Biochemist: What is the target?

Structural biologist: Cmr5 from Bacillota, a protein of the CRISPR type III-B/RAMP module. The binder is a nanobody.

Biochemist: Here are the sequences, each numbered sequentially along its chain.

Target: MMSNRPISTIEGGRASFAFSEVKKFVETHREHAKDYRSYVKKMPAMIQVNGLGQTLAFYYSKKNKKAYYEIYQTITSWLKKEFPQFFTKEQTLVEVVINLDSSDYRMFTIEVMALLNWMRKFVDGMVEVKEGES

Starting nanobody: QVQLVESGGGLVQAGGSLRLSCAASGFTVTIDQEAWYRQAPGKEREWVAAIITSDGSTKYADSVKGRFTISRDNAKNTVYLQMNSLKPEDTAVYYCYVYAGRDYWGQGTQVTVSA

Computed backbone of the complex, before any changes:
């Protein structure tokens, strides 16, 4: 069972951050909510198959699409909060990630996967899905 | 329109204390994170301390833990860095940093710690 602490402190605030970011997107970009849900839900498998760096590069390459862009930015914002020591200059998240040594790369990957797990749960609760959509 | 106004830098003897301030104004969105970075001559900029606005949690670089304290006055929209037990190695330009949907950097304030 998870801690009795308020959701705002669960896993260092990860659940609260994920909730706020998902809620903000869904409420302000309703026309993109289904795409957002789809892209949040597919990202963990992409990371497992292709790795964090390649998956982030793919999402960044789609930055002209609001749902892809905002997922990338949410992950960027969270990692800046968790690991500020790696964001010392003007770099994209992809640039930071591809220059990490293997232990730091694993640490980032674990953290991104943990964040996405919360985002998946919240997007499932906030976005209606027609039968047959994932 | 957005402004970060830093103050409190200066010259201090080793073992002394300084308090840096960074007053933030003009933000139309919620500030998510505030931090201090520093850059010594000939070195890369490095992170010093951060505070998360939503829950007040703080983090510190190993080199400053126990000596520096980051804090925030929500009413004044101002972040502070209390620097105690200063060492010559702390000599650097200190930069205020704010994240609020994008990065905002201050102009920097010089801190010089003499032996």
């Amino acid at each position: 069972m998870m801690s009795n602490r308020p959701i705002s402190t669960i896993e260092g605030g990860r659940a609260s951050f994920a909730f706020s970011e998902v809620k903000k997107f869904v409420e302000t970009h309703r026309e993109h909510a289904k795409d957002y849900r789809s892209y949040v839900k597919k990202m963990p498998a992409m990371i497992q198959v292709n790795g964090l760096g390649q998956t982030l590069a793919f999402y960044y390459s789609k930055k002209n699409k609001k749902a892809y862009y905002e997922i990338y930015q949410t992950i960027t914002s969270w990692l800046k909060k968790e690991f500020p020591q790696f964001f010392t200059k003007e770099q994209t998240l992809v640039e930071v990630v591809i220059n990490l040594d293997s232990s730091d790369y694993r640490m980032f990957t674990i953290e991104v996967m943990a964040l996405l797990n919360w985002m998946r749960k919240f997007v499932d609760g906030m976005v209606e899905v027609k039968e047959g959509e994932s | 329109q957005v402004q970060l106004v830093e103050s409190g830098g200066g010259l201090v003897q080793a073992g002394g204390s300084l308090r840096l301030s960074c007053a933030a104004s003009g933000f139309t969105v919620t500030i998510d994170q505030e931090a201090w970075y520093r850059q010594a001559p000939g070195k890369e900029r490095e992170w010093v301390a951060a505070i998360i606005t939503s829950d007040g949690s703080t983090k510190y670089a190993d080199s400053v833990k126990g000596r520096f304290t980051i804090s925030r006055d929500n009413a004044k929209n101002t972040v502070y860095l209390q620097m105690n037990s200063l060492k010559p190695e702390d000599t650097a330009v200190y930069y205020c940093y704010v994240y609020a949907g994008r990065d905002y950097w201050g102009q920097g304030t010089q801190v010089t710690v003499s032996a």

Where is the site?

Structural biologist: It centers on the target's helical residues from Q73 to Q85 and the loop that follows. The nanobody's framework contributes Y37 against P84, F87 and T88, W47 against P84 and Q85, and W105 at E90. Every structure here, and every gain, loss or tie, is a computational estimate.

Biochemist: With the starting design as the reference, is D103->T predicted to weaken the interaction?

Structural biologist: Yes, greatly. In CDR3, D103 forms a salt bridge with the target's K80, although it also lies near the like-charged E90. Threonine cannot form that bridge, and the variant has no reliable docking position.

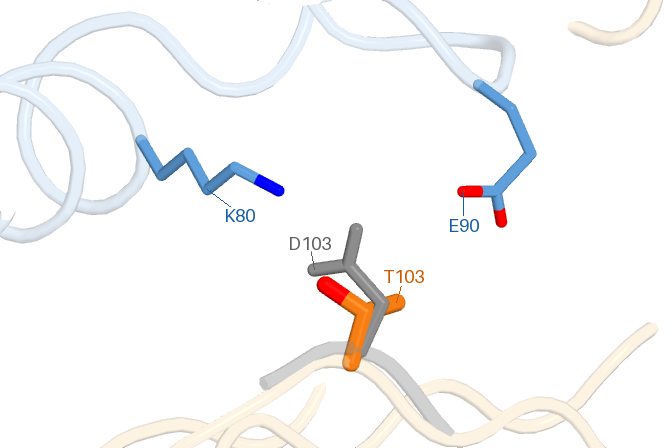
D103->T overlaid on the reference pose near K80 and E90, with the old side chain gray, the new one orange and target residues blue. These views use one predicted model apiece and draw its polar contacts as dashes; some don't hold up in repeat predictions, and the text doesn't count them.

Biochemist: Would swapping the reference for D103->Q improve our hit?

Structural biologist: No, a large predicted setback. Glutamine is longer and can hydrogen-bond, but it offers the target's K80 no charge. Again no dependable pose emerges.

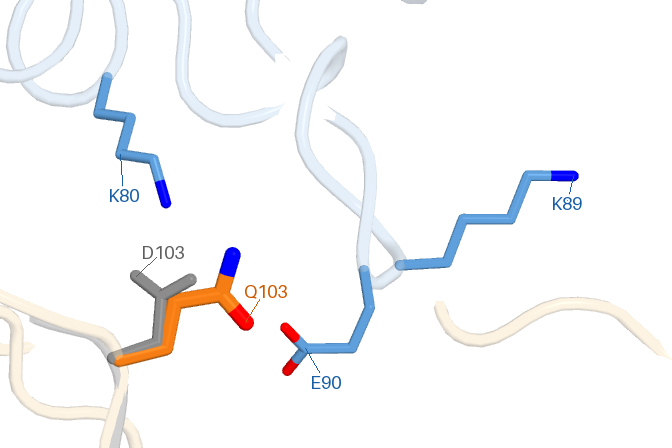
D103->Q overlaid on the reference pose near target K80, K89 and E90.

Biochemist: Would D55->N, in CDR2, bind better or worse?

Structural biologist: Far worse, by prediction, with the binder's placement left uncertain. D55 has no consistent contact with the target in this reference, so the contacts don't explain the loss.

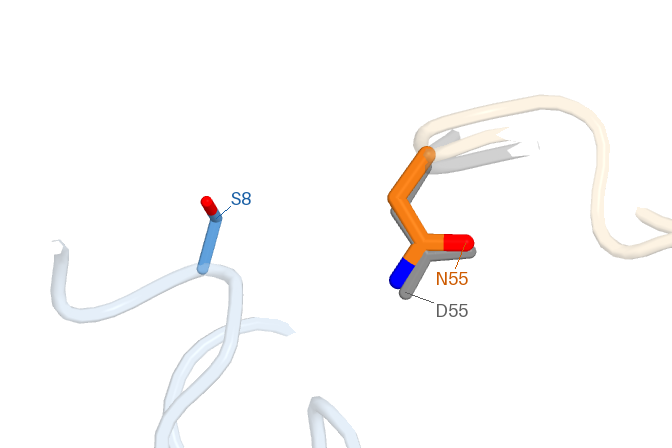
D55->N overlaid on the reference pose, with target S8.

Biochemist: Does D103->N weaken the modelled interaction?

Structural biologist: Yes, severely, and no convincing pose remains. Asparagine keeps nearly the shape of aspartate without its charge. Together with threonine and glutamine, that suggests the attraction to the target's K80 outweighs any repulsion from E90.

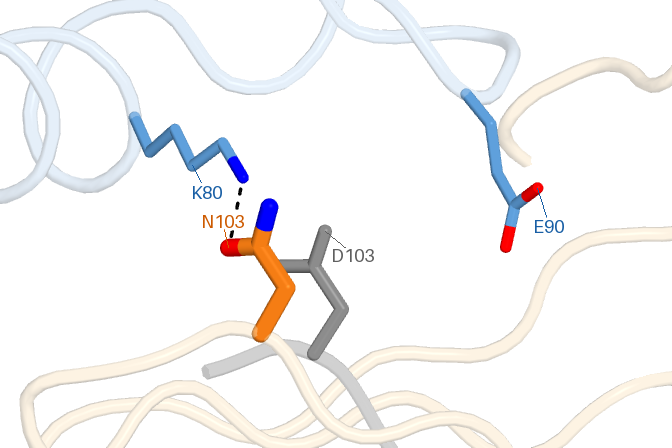
D103->N with target K80 and E90.

Biochemist: Would K59->D be an improvement?

Structural biologist: No, it is a major computed setback. K59, in CDR2, hydrogen-bonds to the backbone of the target's K81 and E82, and both lies against and forms a salt bridge with E82. Aspartate would put acid beside acid, and the variant finds no reliable position.

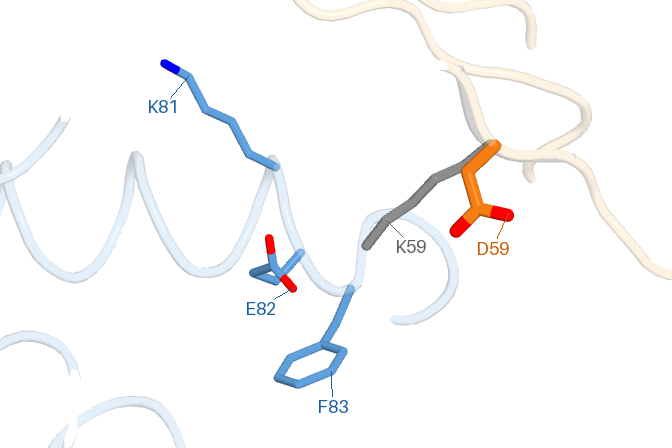
K59->D overlaid on the reference pose near target K81, E82 and F83.

Biochemist: Is K59->N better or worse than the reference?

Structural biologist: Much worse in the prediction, again without a trustworthy pose. Since a neutral residue also fares badly, repulsion alone is unlikely to be the explanation. Lysine's reach and positive charge probably both matter.

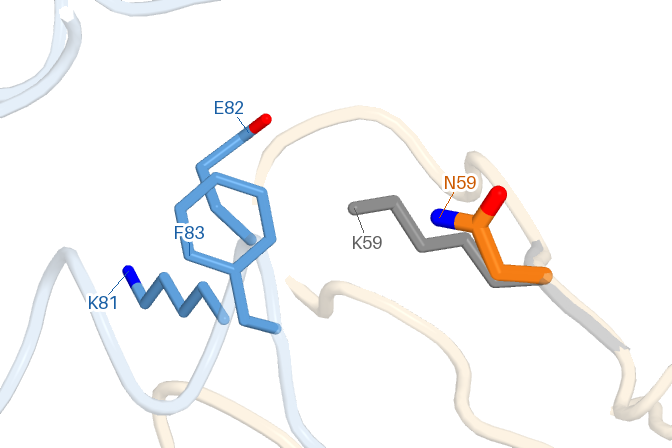
K59->N overlaid on the reference pose near target K81, E82 and F83.

Biochemist: Does I52->W weaken the interaction?

Structural biologist: No, the predicted interaction tightens, and this becomes the reference. Both residues at this CDR2 position rest against the target's K81, but tryptophan plausibly covers more of the lysine's hydrocarbon stem. The binder's D55 also gains a salt bridge with K81, Y99 moves its hydrogen bond from S77 to Q73, and Y37 loses its bond to the P84 backbone.

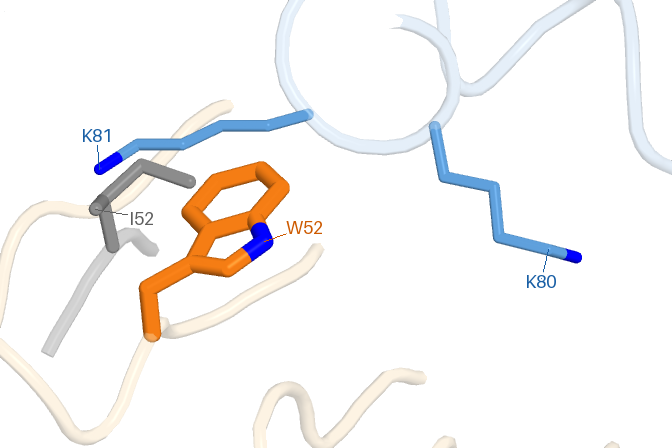
I52->W with target K80 and K81.

Biochemist: Would adding Y99->H improve our hit?

Structural biologist: No, a predicted setback. Y99, in CDR3, hydrogen-bonds to the target's Q73 and lies across S77 and K80. The smaller histidine keeps only the K80 contact. A new hydrogen bond from the binder's S57 to K81 apparently doesn't compensate.

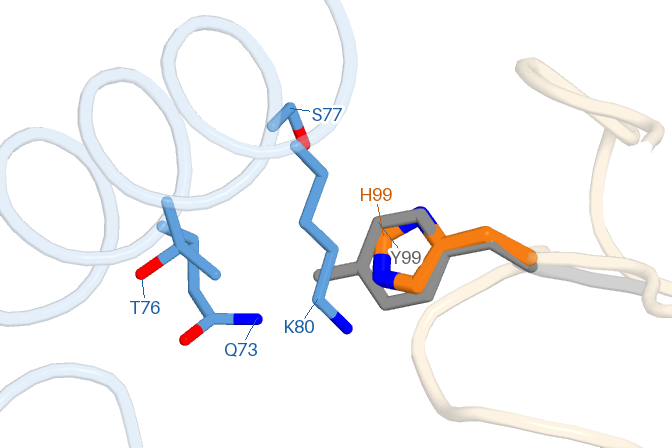
Y99->H with target Q73, T76, S77 and K80.

Biochemist: Would D55->E bind better or worse?

Structural biologist: Neither; it is modelled as about the same. Both acids form the salt bridge with the target's K81, so the extra length seems tolerated. The reference keeps D55.

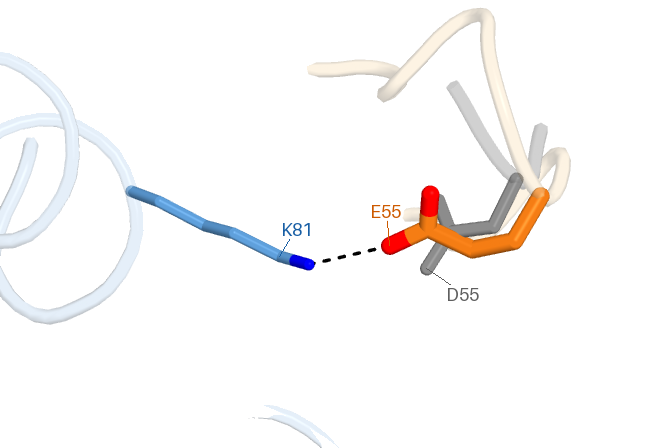
D55->E with target K81.

Biochemist: Is D32->E expected to weaken the interaction?

Structural biologist: No, to strengthen it. In CDR1, D32 only grazes the target's S77, whereas glutamate, one carbon longer, reaches it with a hydrogen bond. That likely explains the gain, and E32 joins W52 in the reference.

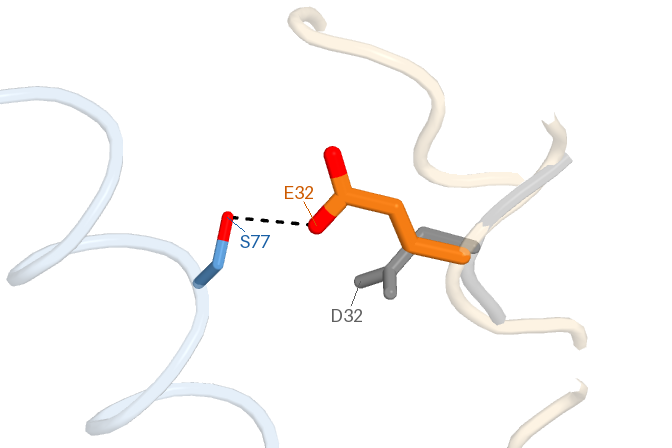
D32->E with target S77.

Biochemist: Would swapping in Q33->W, next door, help?

Structural biologist: No, it is a large setback in the model. Q33 just brushes the target's K80 and P84. Tryptophan does settle against K80, but the binder loses the D55 bridge to K81, the K59 contact with P84 and the W105 contact with T88. Its E32 also ends up near the target's negative E21. The bulky ring seems to shift the whole interface.

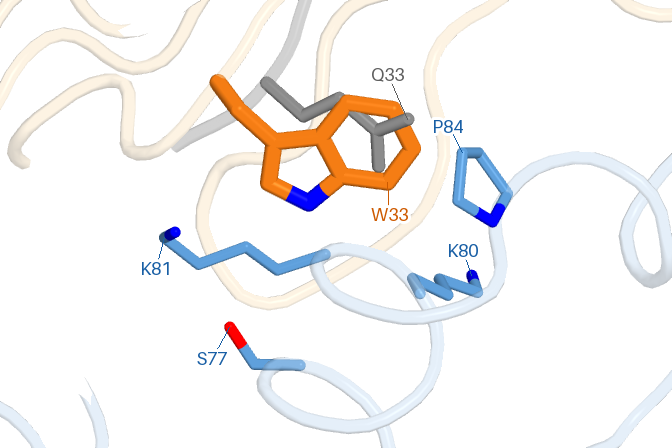
Q33->W with target S77, K80, K81 and P84.

Biochemist: Is G101->S better or worse?

Structural biologist: About the same, by prediction, so G101 stays. This CDR3 position hydrogen-bonds to the target's Q73 through its backbone, which serine does just as glycine does.

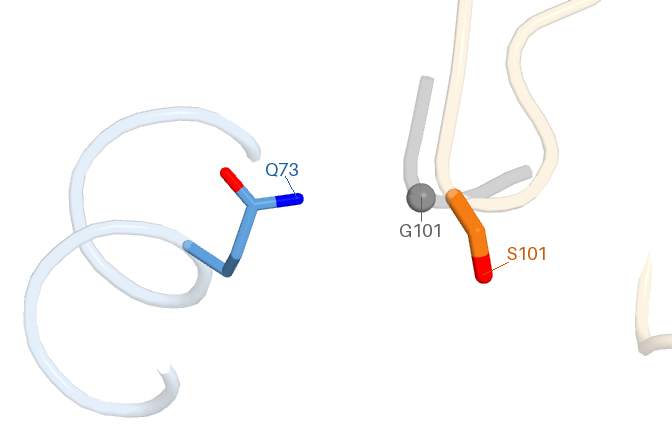
G101->S with target Q73.

Biochemist: Does W52->G weaken the interaction?

Structural biologist: Yes, it weakens the computed interaction. Without a side chain, position 52 no longer covers the target's K81, and the binder's K59 loses its bond to the K81 backbone. Q33 gains a hydrogen bond to the K80 backbone and K59 comes to rest against E82, but these apparently cannot replace the ring.

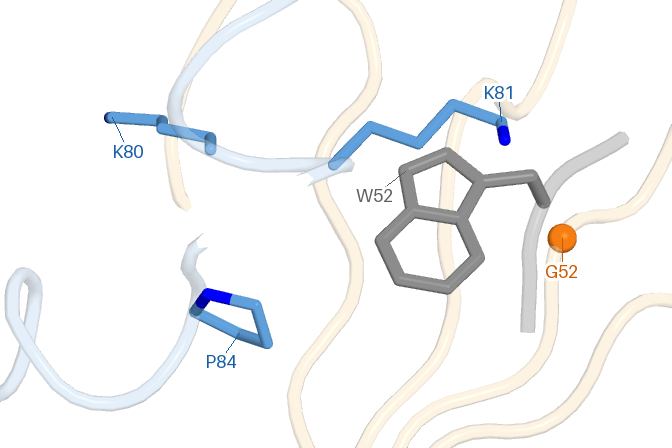
W52->G with target K80, K81 and P84.

Biochemist: Would D55->I improve on the reference?

Structural biologist: No, a predicted step back. Isoleucine gives up the salt bridge to the target's K81 and makes no lasting contact in return, while the binder's K59 comes away from P84. Hydrophobic bulk seems a poor substitute for charge here.

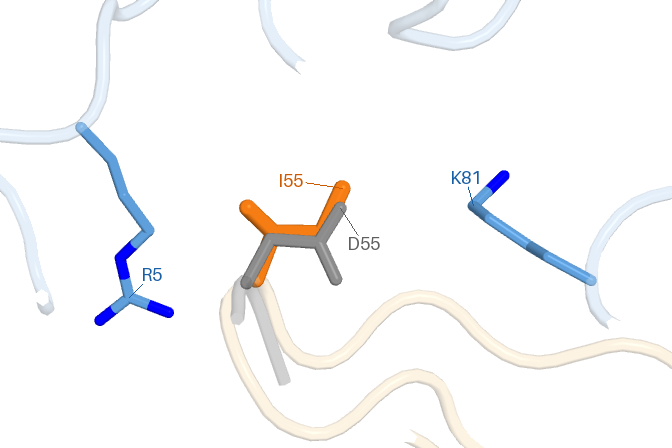
D55->I with target R5 and K81.

Biochemist: Would Y99->W bind better or worse?

Structural biologist: Better in the prediction, and it becomes the reference. Tryptophan keeps tyrosine's contacts with the target's S77 and K80, extends to T76 and hydrogen-bonds to S77. The binder's Q33 now leans on K80 and W52 on S77, though W105 leaves T88. The broader ring probably fits this helix face more fully.

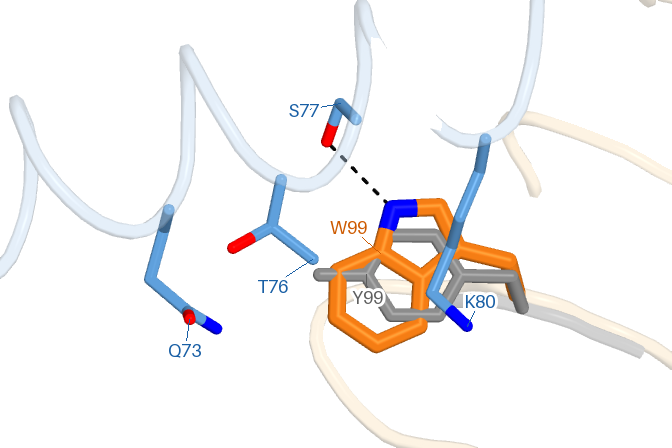
Y99->W with target Q73, T76, S77 and K80.

Biochemist: Does S57->W weaken the interaction?

Structural biologist: No, the modelled interaction is essentially unaffected. In CDR2, S57 scarcely reaches the target's K81. Tryptophan lies against it, and the binder's W105 regains T88, yet these additions bring no clear benefit, perhaps because W52 already covers that lysine. S57 stays.

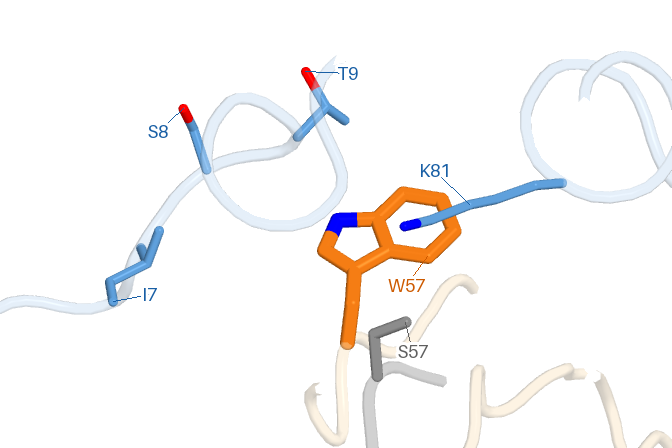
S57->W with target I7, S8, T9 and K81.

Biochemist: Would trading the reference for W99->Q be an improvement?

Structural biologist: No, a computed setback. Glutamine keeps the hydrogen bond to the target's S77 but loses the ring's packing against T76, S77 and K80. The binder's Q33, W52 and K59 also lose contact with K80, S77 and P84, respectively. As with histidine, this suggests that position 99 needs a broad surface.

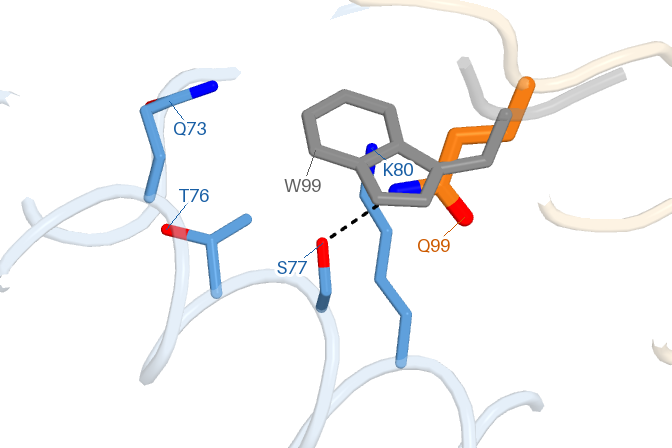
W99->Q with target Q73, T76, S77 and K80.

Biochemist: Would D55->K bind better or worse?

Structural biologist: Far worse, by prediction, with no credible pose. It replaces the acidic partner of the target's K81 with another positive charge, which probably repels it. Of the replacements tried here, only glutamate holds level, pointing to a preference for negative charge.

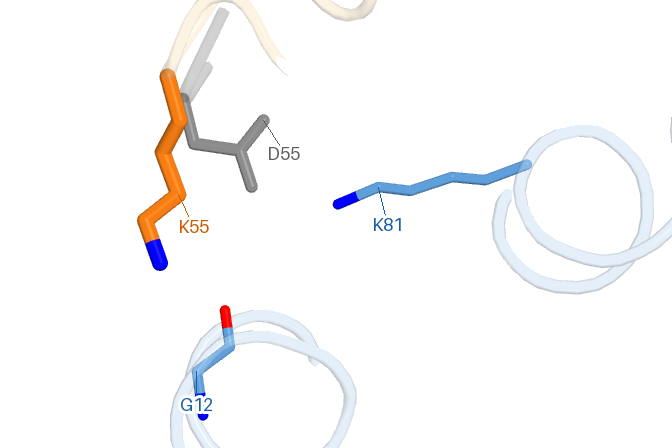
D55->K overlaid on the reference pose near target G12 and K81.

Biochemist: Which design comes out best overall?

Structural biologist: The one carrying D32->E + I52->W + Y99->W. It is predicted to bind far better than the start, with a confidently modelled interface.

Final nanobody: QVQLVESGGGLVQAGGSLRLSCAASGFTVTIEQEAWYRQAPGKEREWVAAIWTSDGSTKYADSVKGRFTISRDNAKNTVYLQMNSLKPEDTAVYYCYVWAGRDYWGQGTQVTVSA

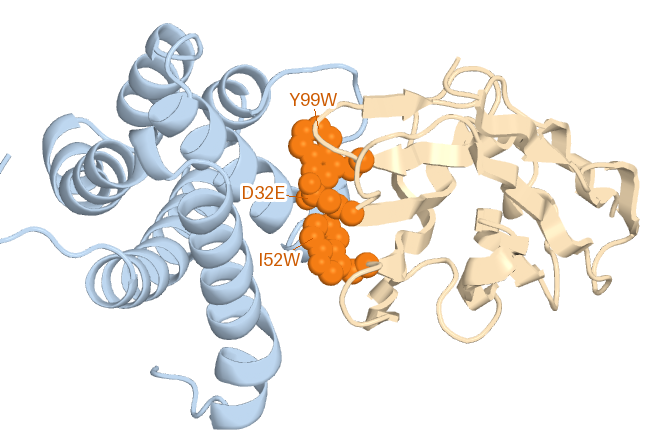
The final complex, with the target pale blue, the binder pale orange and side chains that differ from the start as orange spheres.

Biochemist: So what does this target want from a binder?

Structural biologist: The predictions favor complementary charges around a core of aromatic packing. The binder needs acids at 103 and 55 for the target's K80 and K81, and lysine at 59 for E82 and the nearby backbone. Tryptophan suits 52, against F17, S77 and K81, and 99, against T76, S77 and K80. Glutamate at 32 supplies the reach for S77.

In support, the binder's Q33 and Y97 hydrogen-bond to K80, and the G101 backbone to Q73. Framework Y37, W47 and W105 cover the target from P84 to E90, though no trial changes them or Y97.

The predictions argue against neutralizing or reversing those three charges, shrinking either added tryptophan, or crowding position 33 with another. Extra bulk at 57 or 101 brings no expected gain.